# Fitting a nanobody to ribosomal protein L35AE/L33A

The target is ribosomal protein L35AE/L33A from Mucilaginibacter sp. E4BP6, possibly just one domain of it. The binding site combines a strand near its N-terminus, a helix near its C-terminus and the neighboring loops. All structures and outcomes here are model predictions, untested by experiment.

Target sequence: MTVSLIISIPDKMLVYYTVNCFGNKRETKIYLPTAIISYEYRQVRKYIKGMRLKIYGRNGDSVTLREDMDGYRQGELDQIVAFIAELKP

Starting nanobody: QVQLVESGGGLVQAGGSLRLSCAASRSMFGNLIMGWYRQAPGKQRELVADITSGGTTNYADSVKGRFTIARDNAKNTAYLQMNSLKPEDTAVYYCNAALSYRVRLDLWGQGTQVTVSS

Predicted complex (target, then binder):
Amino acid sequence: MTVSLIISIPDKMLVYYTVNCFGNKRETKIYLPTAIISYEYRQVRKYIKGMRLKIYGRNGDSVTLREDMDGYRQGELDQIVAFIAELKP
Amino acid sequence: QVQLVESGGGLVQAGGSLRLSCAASRSMFGNLIMGWYRQAPGKQRELVADITSGGTTNYADSVKGRFTIARDNAKNTAYLQMNSLKPEDTAVYYCNAALSYRVRLDLWGQGTQVTVSS
Repeated sequence: MTVSLIISIPDKMLVYYTVNCFGNKRETKIYLPTAIISYEYRQVRKYIKGMRLKIYGRNGDSVTLREDMDGYRQGELDQIVAFIAELKP
Repeated sequence: QVQLVESGGGLVQAGGSLRLSCAASRSMFGNLIMGWYRQAPGKQRELVADITSGGTTNYADSVKGRFTIARDNAKNTAYLQMNSLKPEDTAVYYCNAALSYRVRLDLWGQGTQVTVSS
């Protein structure tokens, strides 16, 4: 599975793009100024734990970025949260 | 809004030097990875060099030892010093910024032409 995460500055959109092993493509776009975010530490199991950033679009779409399962470092997640905060009114 | 502006391109003889600058319009860019890419006619855009906020550098094999990337965080400016230029370095050079290697910004400058004559 291939994952691409792009923040479009002109459109103020987060674009989350995946291609599974069958070649099927999924694109999730979230307009950041109106997005709702949850950023918290979670421990699901002894060795499955870390920061989790959930981004919810007004249209019902969502993206989850996890330190433990998706390989995002906390510093990366902190920067995304700060950047989103700058785009809100 | 956030903008990137490249400058410093031009025509130079082989063996010569040029210094490219990429100025950013926002002060938070001190926390970003700054990078230089190039695109020659008919080729895909390729990474030339990048530099993290902490100053760790990465170079394409084709430019190692000849090019040096640097940043001035106070001015939100990245520099690419290009020495020992070769005709194969001829391309449009673009500046780009990223939050991390995996979180890219769709933020590019207009590009600056570098032409190296033999």

Numbering runs sequentially along each chain rather than following an antibody scheme. Every mutation is in the nanobody, and each mutant is built from and compared with the current lead, the best design so far.

## CDR3 beside the strand, CDR1 beside the helix

What does Arg102→Gly + Leu107→Ala do to the starting design?

It ranks lower. In CDR3, Arg102 forms a salt bridge with target Glu76, hydrogen-bonds to the backbone of Asp70 and Gly71, and lies against Tyr72, while Leu107 covers target Ile9. With both side chains cut back, the model cannot place the nanobody confidently. Either loss could be responsible.

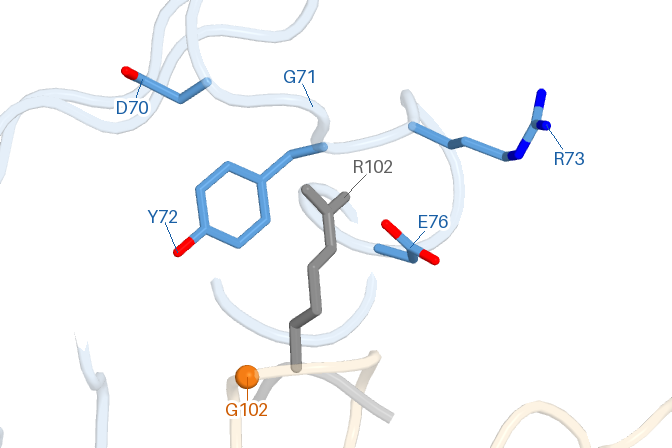
Arg102→Gly near target Asp70, Gly71, Tyr72 and Glu76, with the old side chain in gray, the new in orange and target residues in blue. Each close-up shows one of several predicted models, with close polar atoms joined by dashes; the text counts only contacts that most of the models share.

How does Asn31→Asp, in CDR1, compare?

It ranks about the same, so the current lead stays. Asn31 makes a backbone hydrogen bond to target Gln79, whereas Asp31 only grazes that residue. The bond seems to contribute little.

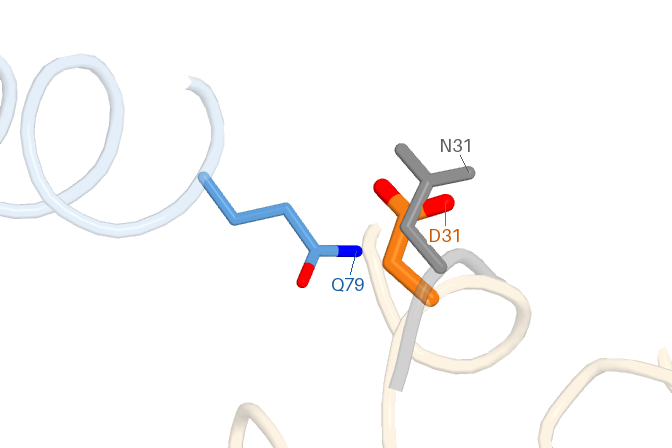
Asn31→Asp beside target Gln79.

What comes of Asp106→Leu in CDR3?

The mutant is less likely to bind, by the model. Asp106 pairs backbone to backbone with target Ile7 and rests against Ser8, but no dependable pose emerges with leucine. Leucine offers the same backbone groups, so the contacts do not explain the drop.

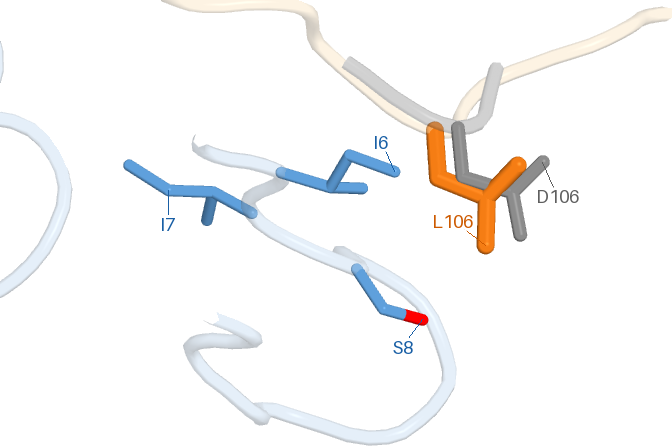
Asp106→Leu beside target Ile6, Ile7 and Ser8.

And Met28→Phe + Gly30→Asn + Ala98→Gly + Asp106→Gly?

Together they are predicted to impair binding. Met28 in CDR1 leans on target Phe83 and Glu86, Asp106 pairs with the strand, and Gly30 and Ala98 have no steady target contact. The mutant's placement is uncertain. New glycines could loosen CDR3, though no single mutation can be blamed.

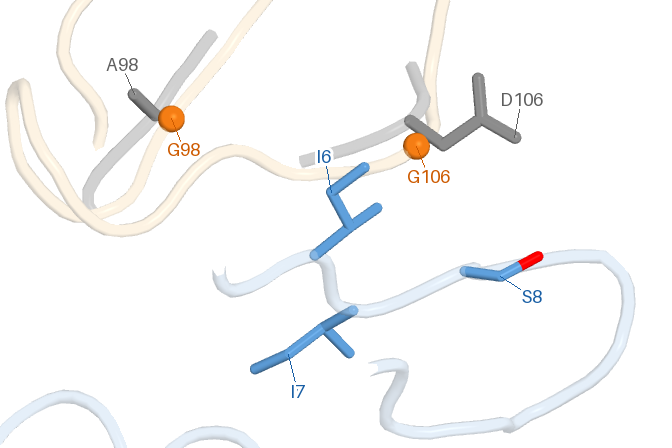
Asp106→Gly and Ala98→Gly, with target Ile6, Ile7 and Ser8.

What about Asp106→Gly alone?

The modelled interface deteriorates, leaving no reliable pose. Glycine has no side chain to meet target Ser8, and its flexibility may make the extended shape needed for pairing with Ile7 harder to hold.

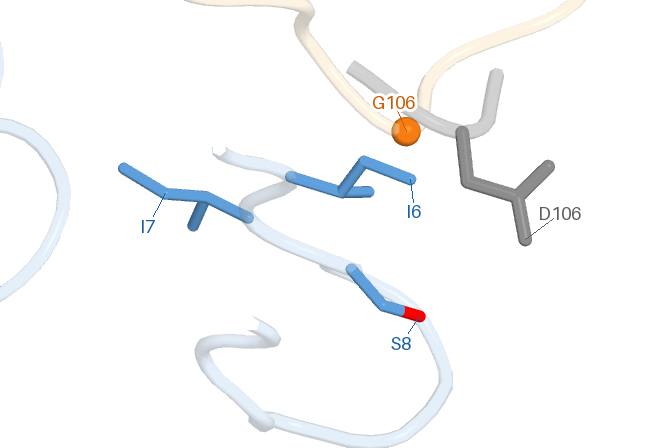
Asp106→Gly next to target Ile6, Ile7 and Ser8.

## Side chains along CDR3

How does Leu99→Gly + Arg102→Glu fare?

It ranks far lower, and the model settles on no clear pose. Glycine removes the leucine that covers target Ile80, and glutamate brings a negative charge to the position that pairs with target Glu76. Both lost burial and repulsion are plausible causes.

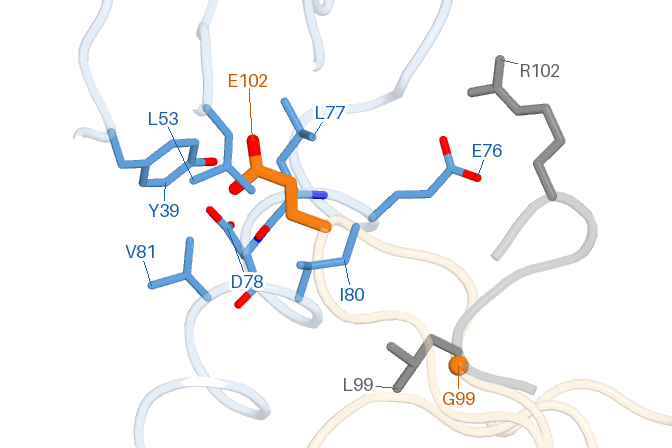
Arg102→Glu and Leu99→Gly laid onto the earlier design's pose, with target residues including Glu76, Leu77 and Ile80.

What happens with Leu105→Lys?

It is predicted to destabilize the complex. Leu105 sits against target Ile7, and with lysine the docking becomes uncertain. This nonpolar surface probably offers nothing to compensate a partly buried charge.

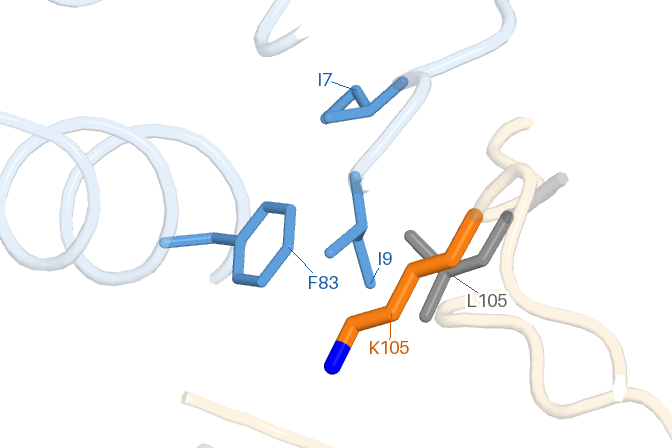
Leu105→Lys near target Ile7, Ile9 and Phe83.

Where does Arg102→Gly + Asp106→Gly land?

It ranks below the current lead, without a trustworthy pose. The side chains that reach target Glu76, Tyr72 and Ser8 are gone. Asp106→Gly already ranks lower alone, so this says little about the arginine.

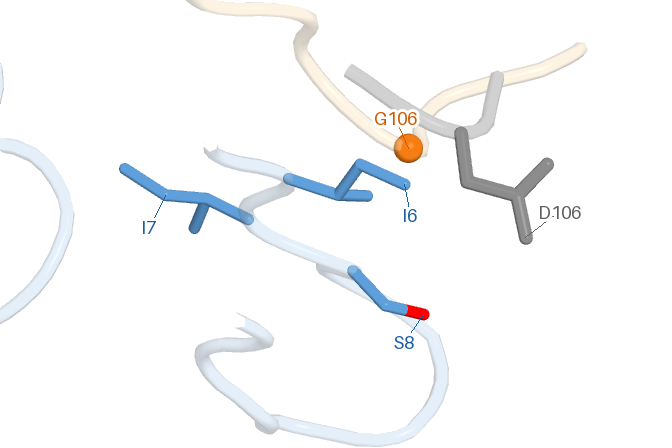
Asp106→Gly with target Ile6, Ile7 and Ser8.

What follows from Asn31→His + Leu99→Phe + Arg102→His + Leu105→Phe?

By the model, binding becomes less likely, and no pose is convincing. Rings replace the residues that meet target Gln79, Ile80, Glu76 and Ile7. The phenylalanines may fit poorly, and histidine lacks arginine's reach and dependable charge, but these effects cannot be separated.

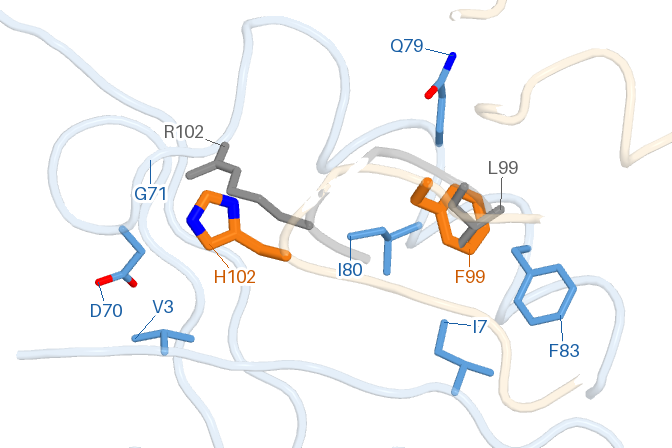
Arg102→His and Leu99→Phe, with target residues including Asp70, Gly71, Ile80 and Phe83.

What does Leu99→Ile do?

The modelled interface improves greatly, and this mutant becomes the current lead. Leu99 contacts target Ile80, while Ile99 also reaches Glu76, Gln79 and Phe83 along the helix. The two are equal in size, but isoleucine branches closer to the backbone, which may suit this surface and steady the loop.

Elsewhere, nanobody Leu32 now meets target Phe83, Val103 meets target Tyr72, and Arg102 pairs with the backbone of target Leu5. Asn31 gives up its hydrogen bond to target Gln79.

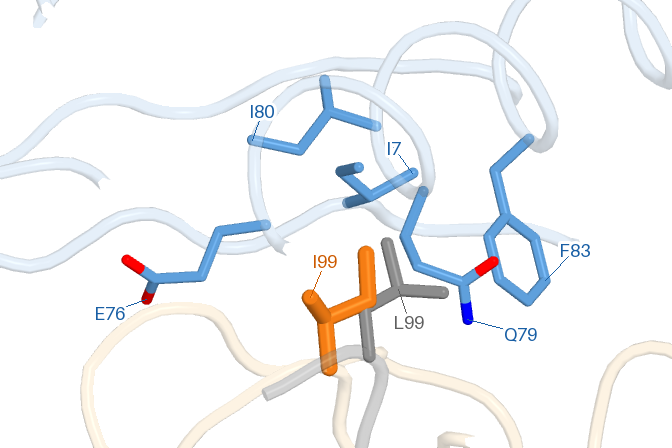
Leu99→Ile among target Ile7, Glu76, Gln79, Ile80 and Phe83.

## The helix face and the strand edge

How does the current lead respond to Leu32→Tyr + Ser100→Arg + Leu105→Phe + Asp106→Ser?

The mutant ranks much lower and cannot be placed with confidence. In the current lead, Leu32 and Leu105 both touch target Phe83, Ser100 hydrogen-bonds to target Glu76, and Asp106 to target Ser8. Larger side chains at 32, 100 and 105 may crowd the helix, though none is tested alone here.

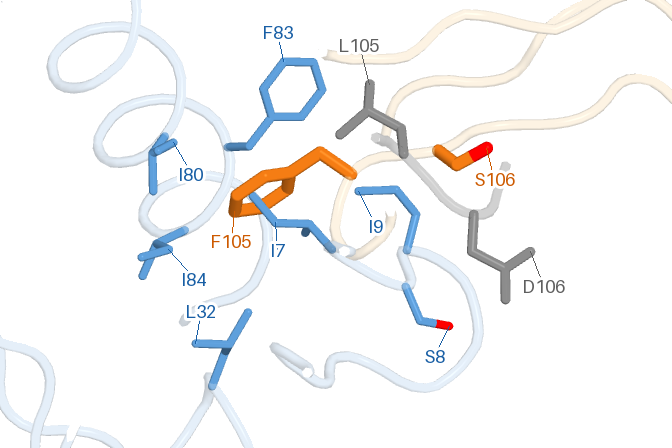
Asp106→Ser and Leu105→Phe laid onto the earlier design's pose, with target residues including Ile7, Ser8, Ile9 and Phe83.

What is the effect of Arg26→Leu + Ser27→Trp + Asn31→Asp + Leu105→Ile?

The set is predicted to improve binding and is carried forward. In CDR1, Ser27 has no steady contact, whereas Trp27 lies against target Phe83 and Glu86. Position 26 trades a glancing contact with Glu86 for one with Phe83, and Asp31 touches target Gln79 more lightly than asparagine does.

Ile105 keeps target Ile7 and Phe83 and adds Ile9. Nanobody Val2 shifts from Phe83 to Ile9, and Asp106 gains backbone pairing with target Ile9. Better coverage of this hydrophobic patch probably helps, but the credit belongs to the group.

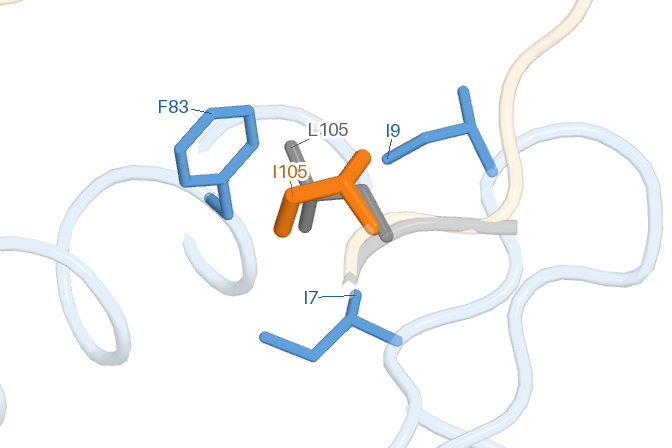
Leu105→Ile beside target Ile7, Ile9 and Phe83.

And Ser100→Leu + Asp106→Leu?

The pair is predicted to stabilize the complex and becomes the current lead. Leu100 exchanges serine's hydrogen bond to target Glu76 for broader packing against Tyr72, Glu76 and Ile80. Leu106 loses the hydrogen bond to target Ser8 but keeps backbone pairing with Ile7 and Ile9, and it removes a negative charge close to target Asp11.

Trp27 now also reaches target Ile9 and Leu87 and hydrogen-bonds to the Phe83 backbone, while Met28 leaves target Gln79 and Ile99 leaves target Glu76. Asp106→Leu ranks lower in the starting design, so either its effect depends on its surroundings or Leu100 outweighs it.

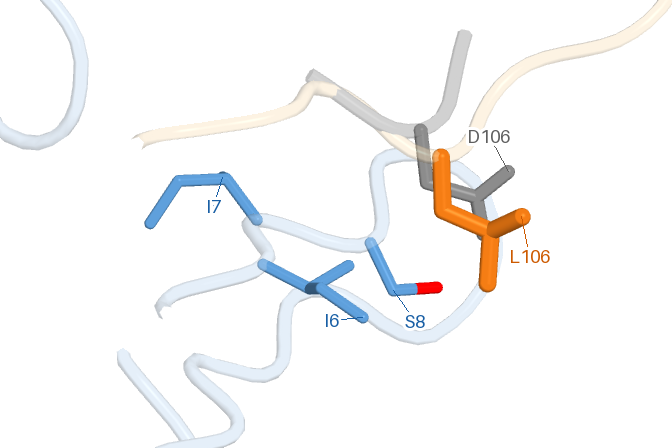
Asp106→Leu alongside target Ile6, Ile7 and Ser8.

## Around target Tyr72 and Phe83

What does Arg102→Gln do by itself?

It is predicted to impair binding severely, and the pose becomes unreliable. Here Arg102 pairs with the backbone of target Leu5, hydrogen-bonds to the backbone of Asp70 and Gly71, and lies against Tyr72. Glutamine is polar but shorter and uncharged, and probably cannot reproduce the guanidinium group's hold on that loop.

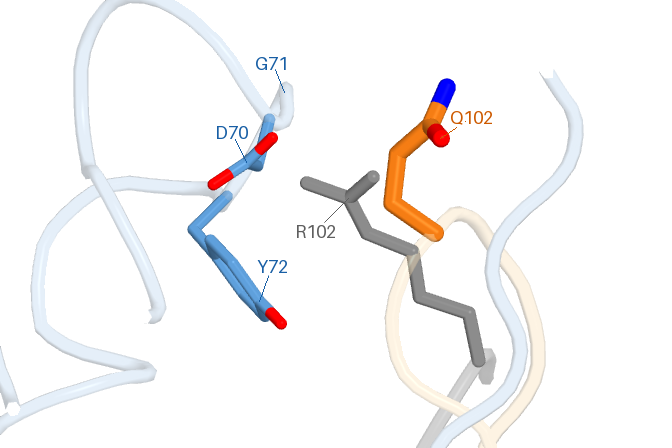
Arg102→Gln near target Asp70, Gly71 and Tyr72.

How does Trp27→Ser + Leu100→Thr turn out?

The modelled interface deteriorates sharply. Ser27 hydrogen-bonds to target Glu86 but loses tryptophan's coverage of Ile9, Phe83 and Leu87. Thr100 hydrogen-bonds to target Glu76 but no longer reaches Tyr72 or Ile80. Nanobody Leu32, Arg102 and Leu107 also lose contact with target Phe83, Asp70 and Pro10, respectively. The new hydrogen bonds apparently cannot repay the lost packing.

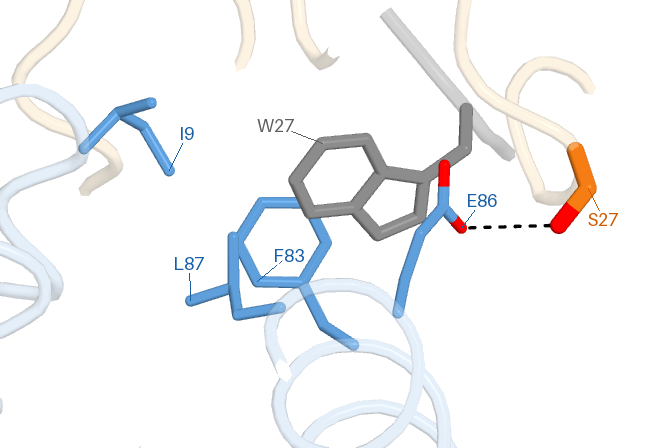
Trp27→Ser with target Ile9, Phe83, Glu86 and Leu87.

What about Leu26→Phe + Arg102→Leu?

This mutant is far less likely to bind, by the model, and finds no secure placement. Leu26 rests against target Phe83, where a ring may or may not fit. Leu102 has no side-chain donor for the backbone of target Asp70 and Gly71, a likely cost given the glutamine result.

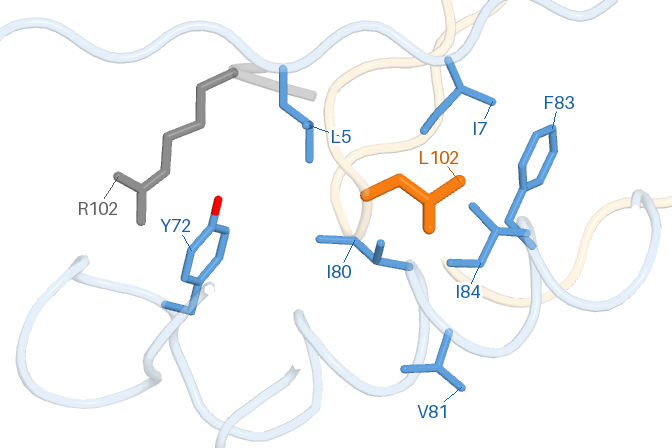
Arg102→Leu laid onto the earlier design's pose, with target residues including Leu5, Ile7, Tyr72 and Ile80.

Where does Arg102→Asp + Leu107→Gly stand?

It ranks far lower, with its position on the target unresolved. Aspartate is short and negative, a poor partner for the backbone oxygens of target Asp70 and Gly71. Glycine removes the side chain covering target Ile9 and Pro10, so both mutations may contribute.

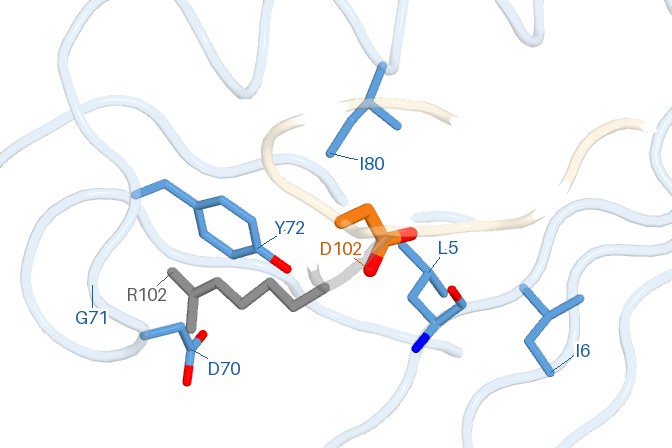
Arg102→Asp laid onto the earlier design's pose, with target residues including Leu5, Asp70, Gly71 and Tyr72.

What happens with Leu100→Phe?

It is predicted to destabilize the complex greatly. Leu100 fits among target Tyr72, Glu76 and Ile80, whereas Phe100 touches Glu76 and Gln79 and leaves both hydrophobic partners behind. The rigid ring seems to be the wrong shape for this spot.

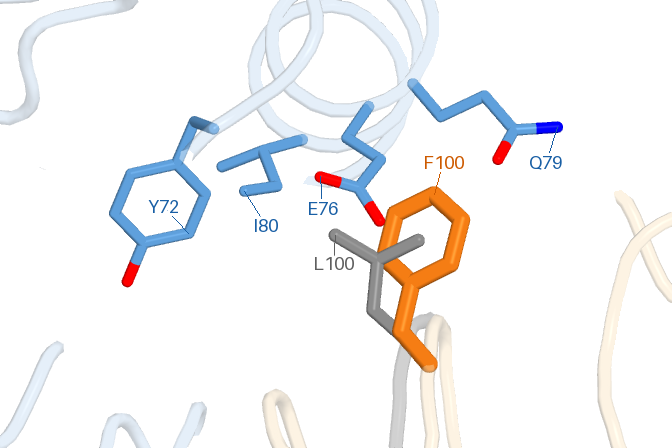
Leu100→Phe among target Tyr72, Glu76, Gln79 and Ile80.

## What this target wants

Which design ranks highest?

It carries Arg26→Leu + Ser27→Trp + Asn31→Asp + Leu99→Ile + Ser100→Leu + Leu105→Ile + Asp106→Leu. It ranks far above the start, and its predicted interface is confident.

Best design: QVQLVESGGGLVQAGGSLRLSCAASLWMFGDLIMGWYRQAPGKQRELVADITSGGTTNYADSVKGRFTIARDNAKNTAYLQMNSLKPEDTAVYYCNAAILYRVRILLWGQGTQVTVSS

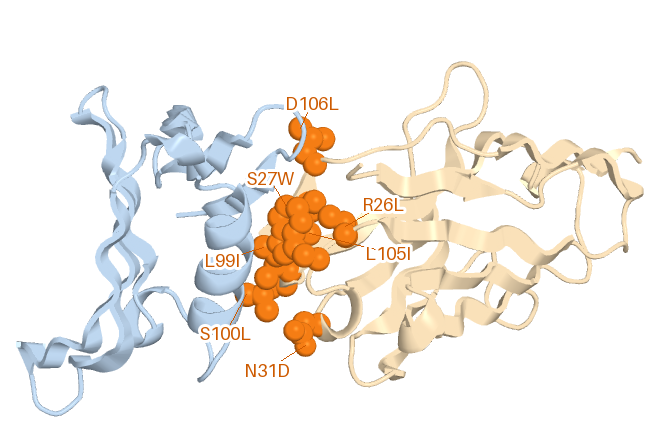
The whole final complex, with the target in pale blue, the nanobody in pale orange and side chains that differ from the start as orange spheres.

What do the predictions favor?

They favor a CDR3 that pairs with the target's backbone at Leu5, Ile7 and Ile9, through nanobody positions 102, 104 and 106. Arginine is preferred at 102 for reaching the target's Asp70–Tyr72 loop. Every mutant that replaces it ranks lower, although only glutamine is tried alone.

Around that pairing, they favor aliphatic side chains of the right shape: Ile99 against target Ile80 and Phe83, Leu100 between Tyr72 and Ile80, and Ile105 and Leu107 around Ile9. In CDR1, Trp27 spreads over target Phe83 and its neighbors, while position 31 accepts asparagine or aspartate. Of the retained mutations, only Leu99→Ile shows a gain in isolation.

The predictions disfavor glycine at 106, lysine at 105, phenylalanine at 100, and trading the packing of Trp27 and Leu100 together for small polar side chains.